A tryptophan stands out from a helix crowded with charged side chains on our target, a bacterial RusA family crossover junction endodeoxyribonuclease. Facing it are the third and fourth helices of a 93-residue minibinder.

Target sequence: MIELPITPVPKPRMTRADRWKQRECVIRYWEFKDNIRSEFHDNNYTFPVPAHVIFLMPIPQSWSQKKQQKMLGQPHLQRPDKDNLEKAILDALFEEDSHVWDGRVSKFWSRTGKILIKEITPCCYIFD

Starting binder: GLRELYLEHLRLGLEGKADPEAFKAFAREFFEKEGVRFADEEARERVASELFKRFLRQAELYKEEIKRFSEEEQEELFVRFLRRALKRILRRQ

Modelled complex:
């Protein structure tokens, strides 16, 4: 199982919204991709296909201790969307990702930002 | 000043025109700015060479995307990358 000590970052949307806000998002995304590639290279990781990619989203420190304790380990039911998070990591690793034909994506609240990647059994489809 | 130097080396790397010896000279300026000291010239050159290899690898992946940023953003991304790469190199030493 691959463990990346990297806070998940989604691929930013191309909009005409506030340009300084857009710049910060794009910089975070660039740094995220850089960190992902560095971890894979330094540890000789290979992205498994199919994989279960688990995004551990850091609990905001601004929440009360009661809320932090309640939400720890629960499904992350907010933005960023899991498909945008998956796209970000695949974009970091691959120029083209059509070989990634199967997998699972989950996101949870956690004390620290991490990404877990484990190989899973391919989905079984029975043809008549 | 230093910003123009960073942008020049970033551009050379993105265009596949970066020279290892020129980069080592640039790295000396970067190390001085960051307050990093080495036991001798050989140690400094070894770290500068590894930093160069890591930079070329990242430049290859992101060369088209990074060109869409302003010069200020490109400098910021490059400096932050150099700091992260240096930290990784020194941790492994």
């Amino acid at each position: 199982m691959i463990e990346l000590p990297i806070t998940p970052v989604p691929k930013p949307r191309m909009t005409r919204a506030d340009r300084w806000k857009q710049r910060e998002c794009v910089i975070r995304y660039w740094e995220f991709k850089d960190n992902i590639r560095s971890e894979f290279h330094d540890n000789n990781y290979t992205f498994p296909v199919p994989a279960h990619v688990i995004f551990l989203m850091p609990i905001p420190q601004s929440w009360s201790q009661k809320k932090q304790q309640k939400m720890l380990g629960q499904p992350h039911l907010q933005r960023p969307d899991k498909d945008n998070l998956e796209k970000a990591i695949l974009d970091a690793l691959f120029e083209e990702d059509s070989h990634v034909w199967d997998g699972r994506v989950s996101k949870f609240w956690s004390r620290t930002g991490k990404i877990l990647i484990k190989e899973i059994t391919p989905c079984c489809y029975i043809f008549d | 000043g230093l910003r123009e130097l960073y942008l020049e080396h970033l551009r050379l790397g993105l265009e596949g025109k970066a020279d290892p010896e020129a980069f080592k000279a640039f790295a000396r300026e970067f190390f001085e700015k960051e307050g990093v000291r080495f036991a001798d010239e050989e140690a400094r050159e070894r770290v500068a060479s590894e930093l160069f290899k890591r930079f070329l690898r990242q430049a290859e992946l992101y060369k088209e995307e990074i060109k869409r940023f302003s010069e200020e953003e490109q400098e910021e991304l490059f400096v932050r990358f150099l700091r992260r790469a240096l930290k990784r190199i020194l941790r492994r030493q």

Every structure and effect on binding here comes from computation, not experiment. Each candidate is made from, and compared with, the best design so far, the incumbent. Substitutions are always in the binder.

## Candidate 1

On helix 4, Arg80 and Arg84 form salt bridges with target Glu31, while Arg84 also pairs with target Asp34, where Phe81 rests. What is Arg80Tyr/Phe81Arg/Arg84His likely to do to binding?

Greatly diminish it, the prediction says. No reliable pose emerges, but removing two arginines from an acidic patch is a plausible cause.

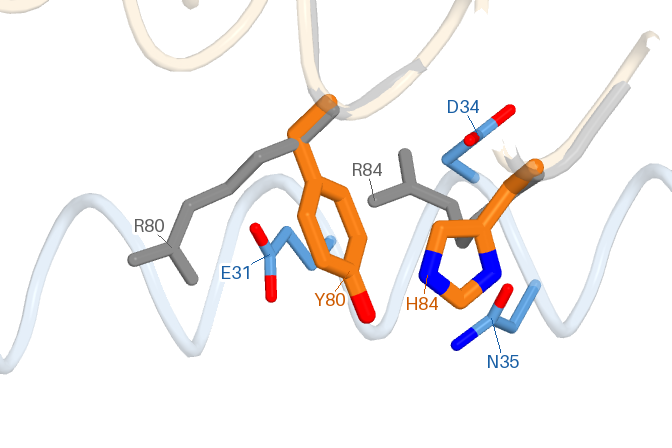
Arg84His and Arg80Tyr are laid onto the incumbent's pose near target Glu31, Asp34 and Asn35, with old side chains gray, new ones orange and target residues blue. Each close-up shows one of several predicted models, with close polar atoms joined by dashes; the text counts only contacts that most of the models share.

## Candidate 2

Tyr62 on helix 3 lies against target Trp30, Lys33 and Arg37 and hydrogen-bonds to the Asp34 backbone. Phe69, in the following loop, touches target Val26. Does Tyr62Phe/Phe69Gln weaken or strengthen binding?

It weakens predicted binding. Phe62 keeps the packing but lacks the hydroxyl for the hydrogen bond, Gln69 only grazes Val26, and binder Glu73 loses its salt bridge to target Arg23. These losses probably outweigh packing gained elsewhere.

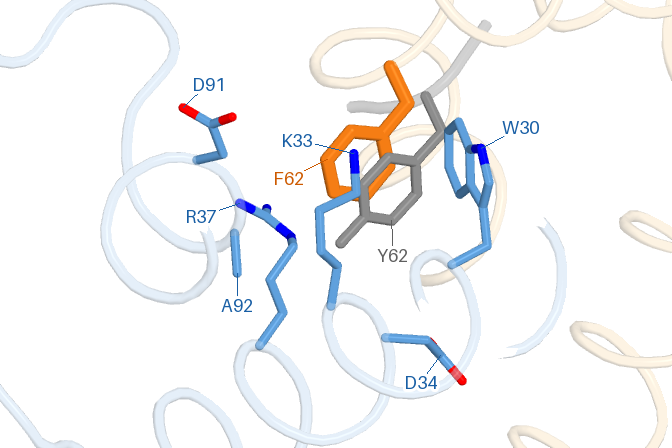
Tyr62Phe is shown with target Trp30, Lys33, Asp34 and Arg37.

## Candidate 3

Gln58 on helix 3 hydrogen-bonds to target Asp34, and Arg80 pairs with target Glu31. Can you work out how Gln58Ile/Arg80Met affects recognition of the target?

Modelled recognition suffers badly. The binder cannot be placed with confidence, perhaps because neither hydrophobic replacement offers a carboxylate a polar partner.

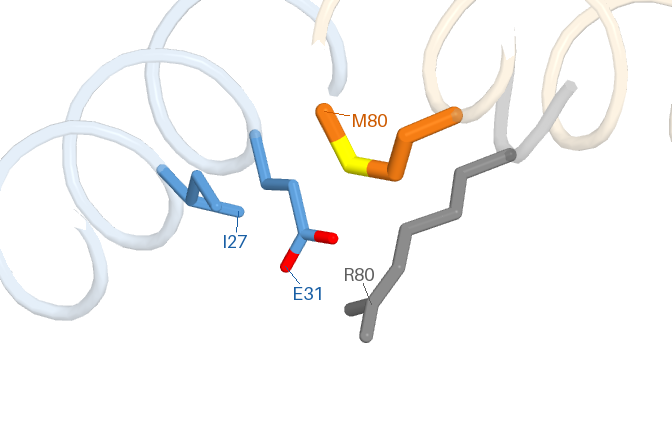
Arg80Met appears beside target Ile27 and Glu31.

## Candidate 4

Gln58 still meets target Asp34, while Arg88 on helix 4 lies on target Ser38 and bridges to Glu39 and Asp42. What is Gln58Asp/Arg88Tyr likely to do?

Sharply diminish predicted binding, leaving no trustworthy pose. Lost salt bridges or the added negative charge could be responsible, and this pair cannot separate them.

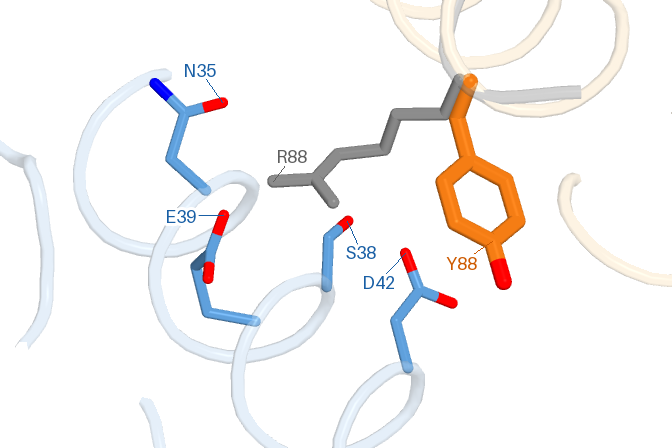
Arg88Tyr is overlaid on the incumbent's pose near target Ser38, Glu39 and Asp42.

## Candidate 5

Along helix 3, Arg54 pairs with target Asp42, Arg57 leans on target His41, and Ile66 touches target Trp30. Does Arg54Leu/Arg57Ala/Ile66His weaken or strengthen binding?

It greatly weakens computed binding. The pose is uncertain, though disturbing contacts at both ends of this stretch may explain the fall.

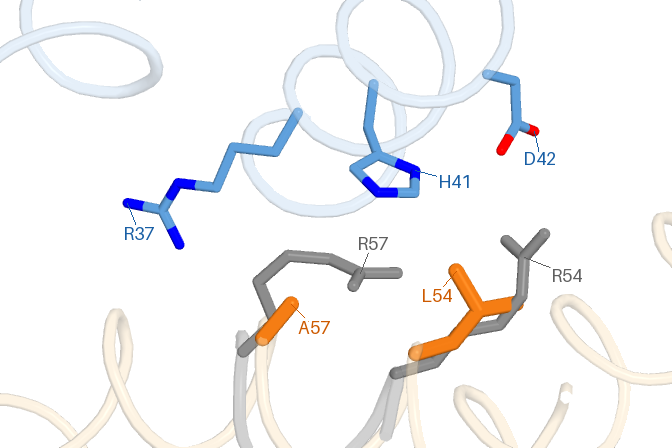
Arg54Leu and Arg57Ala are drawn with target Arg37, His41 and Asp42.

## Candidate 6

On the same helix, Gln58 bonds to target Asp34, Leu61 touches target Arg37, and Glu64 has no steady partner. How might Gln58Asp/Leu61Phe/Glu64Arg affect recognition?

Predicted recognition improves greatly, and this becomes the incumbent. Asp58 forms a salt bridge with Arg37, despite sitting near the like-charged Asp34. Phe61 spreads across target Arg37, Ala92, Leu93, Phe94 and Glu95, and Arg64 brushes Glu95.

The broad ring and new charge pair probably outweigh contacts lost at target Arg23 and Ile27, though no substitution earns the credit alone. Notice that Gln58Asp also appears in candidate 4, in different company.

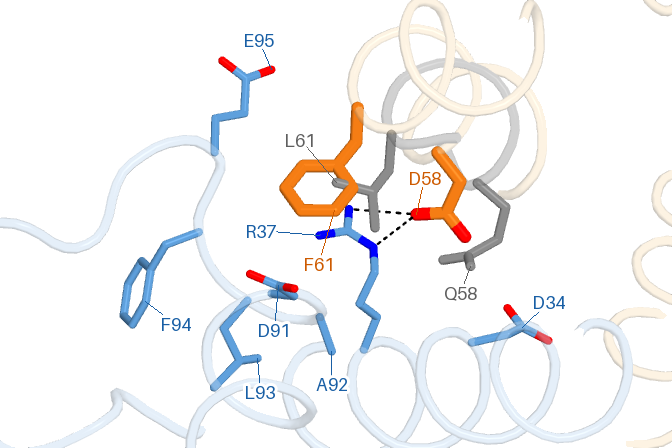
Leu61Phe and Gln58Asp are shown with target Asp34, Arg37 and Asp91 through Glu95.

## Candidate 7

Arg57 rests on target His41, Phe61 covers target Arg37 and Ala92 through Glu95, and Arg64 skims that last residue. What is Arg57Lys/Phe61Met/Arg64Ala likely to do?

Diminish predicted binding severely. With no dependable pose, we can only suspect that flexible methionine is a poor substitute for a flat ring.

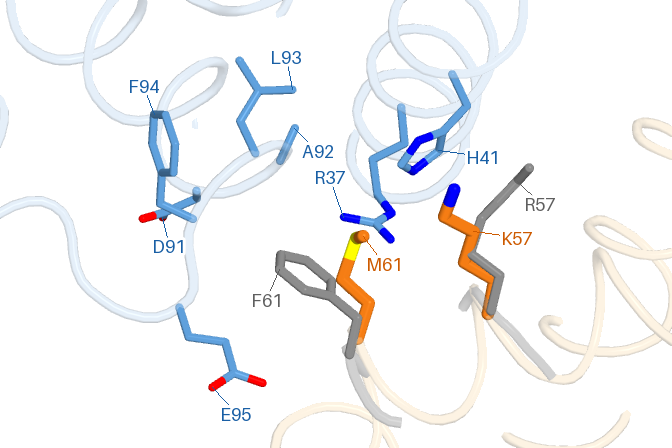
Phe61Met and Arg57Lys are laid onto the incumbent's pose near target Arg37, His41 and Asp91 through Glu95.

## Candidate 8

Phe61 occupies that same patch, loop residue Arg68 makes a backbone hydrogen bond with target Arg19, and Arg92 on helix 4 touches target Asp42. Does Phe61Asp/Arg68Tyr/Arg92Asn weaken or strengthen binding?

It weakens modelled binding by a wide margin. Asp61 bridges to target Lys33 and Arg37, and Asn92 hydrogen-bonds to Asp42, but Tyr68 hardly reaches Arg19. New salt bridges apparently cannot repay the lost aromatic packing and backbone bond.

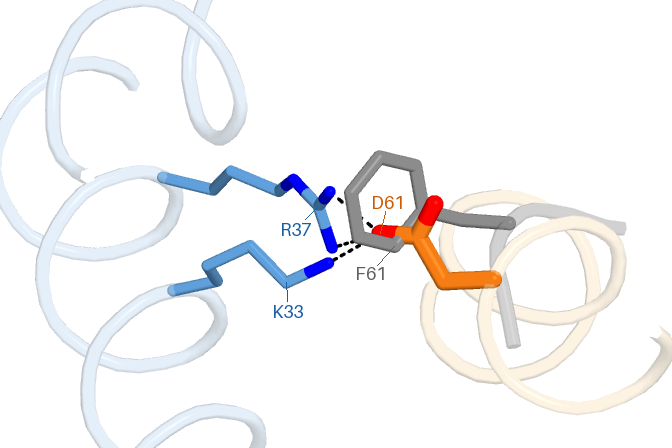
Phe61Asp appears near target Lys33 and Arg37, with the old binder laid onto the new pose.

## Candidate 9

Phe69 touches target Val26 and Trp30, while Phe81 and Arg84 meet target Asp34, the arginine through a salt bridge. How would Phe69Gln/Phe81Tyr/Arg84Glu change recognition?

Recognition is predicted to suffer heavily, and no convincing pose results. One likely contributor is Glu84, which brings negative charge toward target Glu31 and Asp34.

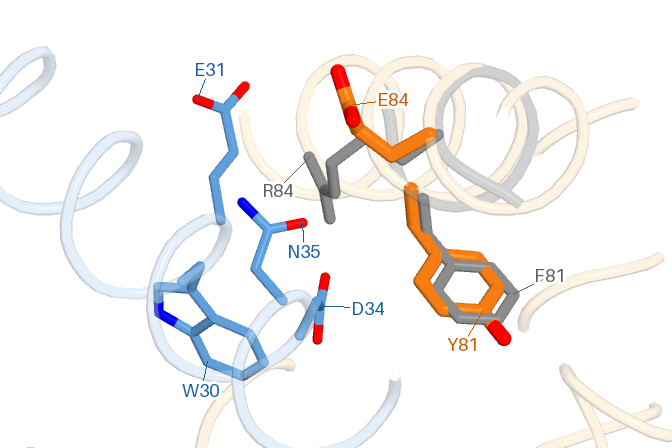
Arg84Glu and Phe81Tyr are drawn with target Trp30, Glu31, Asp34 and Asn35.

## Candidate 10

Asp58 pairs with target Arg37, Arg64 grazes target Glu95, and Glu76 on helix 4 pairs with target Arg23. What is Asp58Glu/Arg64Glu/Glu76Arg likely to do?

Diminish predicted binding. Glu58 keeps the salt bridge, but Glu64 finds no steady contact and Arg76 merely brushes target Ile27. The two charge reversals therefore seem the likelier cause.

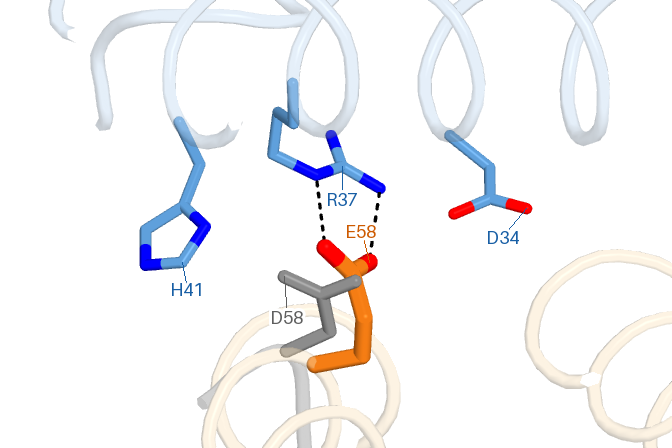
Asp58Glu is shown among target Asp34, Arg37 and His41.

## Candidate 11

Pro20 on helix 2 has no steady target contact, whereas Phe61 sits on its patch and Arg64 at the edge. Does Pro20Leu/Phe61Trp/Arg64Glu weaken or strengthen binding?

It weakens computed binding. Trp61 retains target Arg37 and Leu93 through Glu95 but misses Ala92, and Glu64 has no partner. The larger ring may fit less well, although either accompanying substitution could also matter.

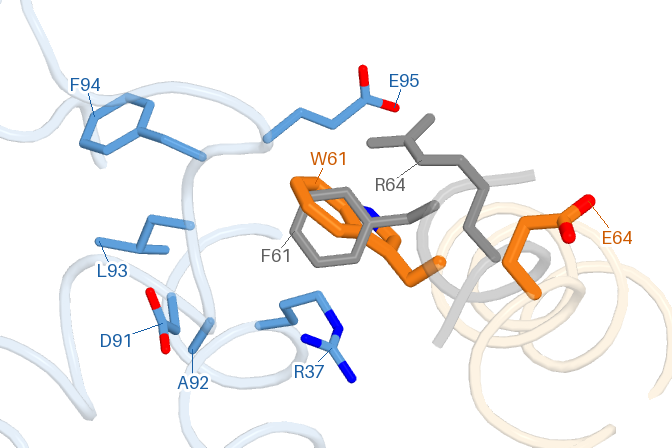
Phe61Trp and Arg64Glu appear with target Arg37 and Asp91 through Glu95.

## Candidate 12

Arg64 lightly touches target Glu95, while its neighbour Glu65 lies against target Trp30 and pairs with Lys33. Can you anticipate the effect of Arg64Leu/Glu65Arg on recognition?

Modelled recognition suffers. Leu64 makes no lasting contact, and Arg65 keeps Trp30 but puts positive charge beside Lys33, probably turning attraction into repulsion.

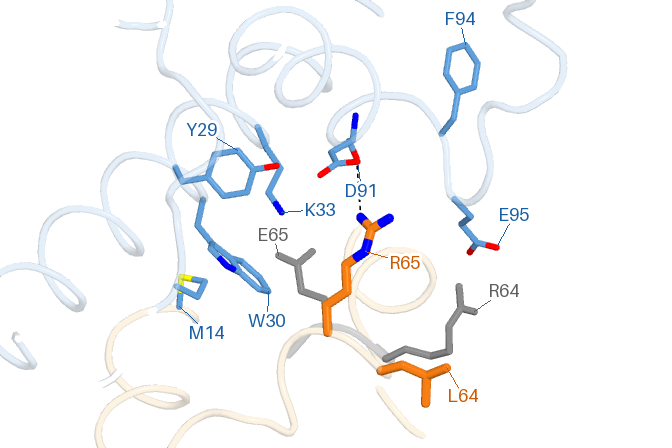
Glu65Arg and Arg64Leu are shown near target Trp30, Lys33, Asp91 and Glu95.

## Candidate 13

Arg28 on helix 2 has no regular target partner, and Phe61 still spans target Arg37 and Ala92 through Glu95. What is Arg28Lys/Phe61Arg likely to do?

Diminish binding, by prediction. Arg61 hydrogen-bonds to the target's Leu93 backbone but gives up most of the ring's packing and lies against the like-charged Arg37. That exchange probably matters more than the conservative one at 28.

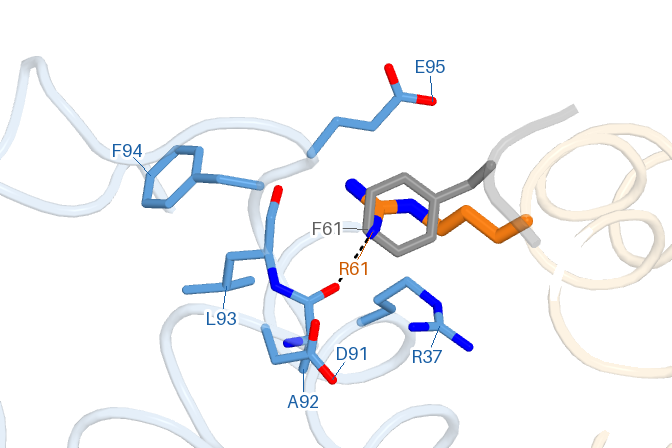
Phe61Arg is drawn with target Arg37 and Asp91 through Glu95.

## Candidate 14

In the incumbent, Tyr62 touches target Trp30 and Arg37, and Phe69 touches target Val26 and Trp30. Does Tyr62Phe/Phe69Gln weaken or strengthen binding here?

It greatly strengthens predicted binding, and both substitutions are carried forward. Phe62 rests on Trp30, Gln69 hydrogen-bonds to target Arg23, and binder Glu73 gains packing and a backbone hydrogen bond with that arginine. Some helix 4 contacts with target Asp34 and Glu39 disappear.

Why does the same pair fare differently in candidate 2? There, Tyr62 has a hydrogen bond to lose, and here it has none. Asp58 and Phe61 may also hold Arg37 well enough to make the tyrosine dispensable.

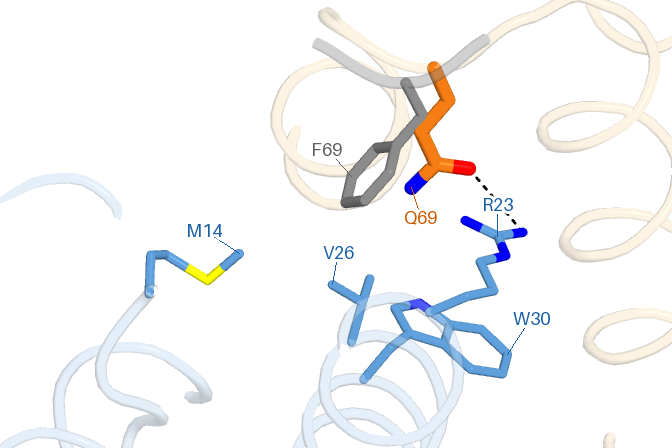
Phe69Gln appears with target Met14, Arg23, Val26 and Trp30.

## Candidate 15

Glu65 meets target Trp30 and Lys33, while Glu73 on helix 4 bridges to target Arg19 and lies against Arg23. How do you think Glu65Asn/Glu73Asp affects recognition?

Computed recognition suffers greatly, with no reliable pose to inspect. Both side chains shorten and one loses its charge, so both salt bridges may be compromised.

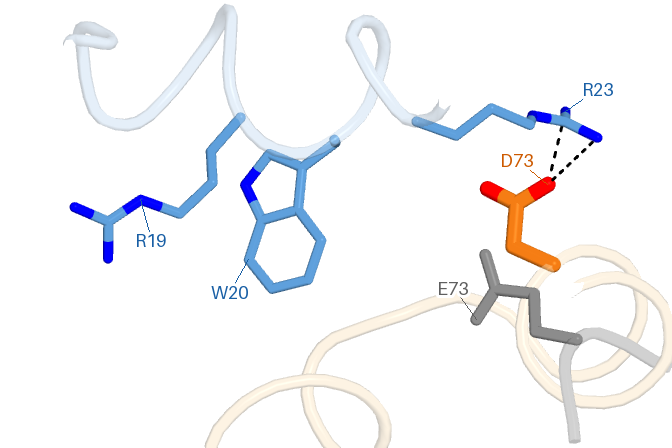
Glu73Asp is shown beside target Arg19, Trp20 and Arg23.

## Candidate 16

Arg64 now hydrogen-bonds to the backbone of target Asp91, and Glu73 engages target Arg19 and Arg23. What is Arg64Lys/Glu73Arg likely to do?

Diminish predicted binding steeply. Lys64 only skims target Asp91 and Glu95. Arg73 still touches Arg23 but loses the polar contacts, and binder Gln69 loses its hydrogen bond too. A positive residue seems ill suited to this basic corner, though the change at 64 may share the blame.

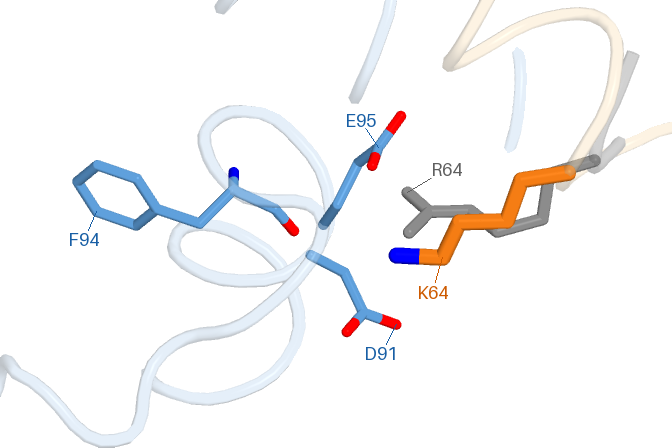
Arg64Lys is drawn near target Asp91, Phe94 and Glu95.

## What does this target want?

The best design overall is candidate 14, carrying Gln58Asp/Leu61Phe/Tyr62Phe/Glu64Arg/Phe69Gln and predicted to bind far better than the start.

Final binder: GLRELYLEHLRLGLEGKADPEAFKAFAREFFEKEGVRFADEEARERVASELFKRFLRDAEFFKREIKRQSEEEQEELFVRFLRRALKRILRRQ

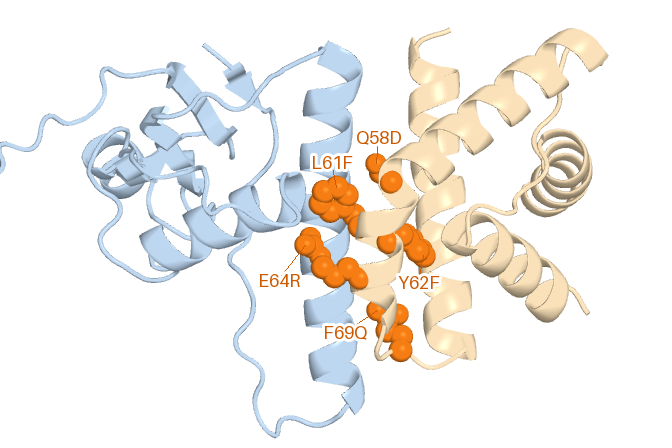
The final complex shows the target in pale blue and the binder in pale orange, with side chains that differ from the start as orange spheres.

The predictions favor phenylalanine at binder position 61, against target Arg37 and Leu93 through Glu95, flanked by the binder's Asp58 and Arg64. Around target Trp30 they favor hydrophobic packing from Phe62, Leu77 and Phe81, although Phe62 with Gln69 helps only once the substitutions at 58, 61 and 64 are present.

Elsewhere they favor complementary charge. Binder glutamates at 65, 73 and 76 face target Lys33, Arg19 and Arg23, while binder arginines at 54, 80, 84, 88 and 92 follow the target's acidic Glu31, Asp34 and Asp42. Since every candidate combines substitutions, individual preferences remain inferences, but the predictions argue against replacing Phe61, shortening the glutamates at 65 and 73, or removing or reversing those paired charges.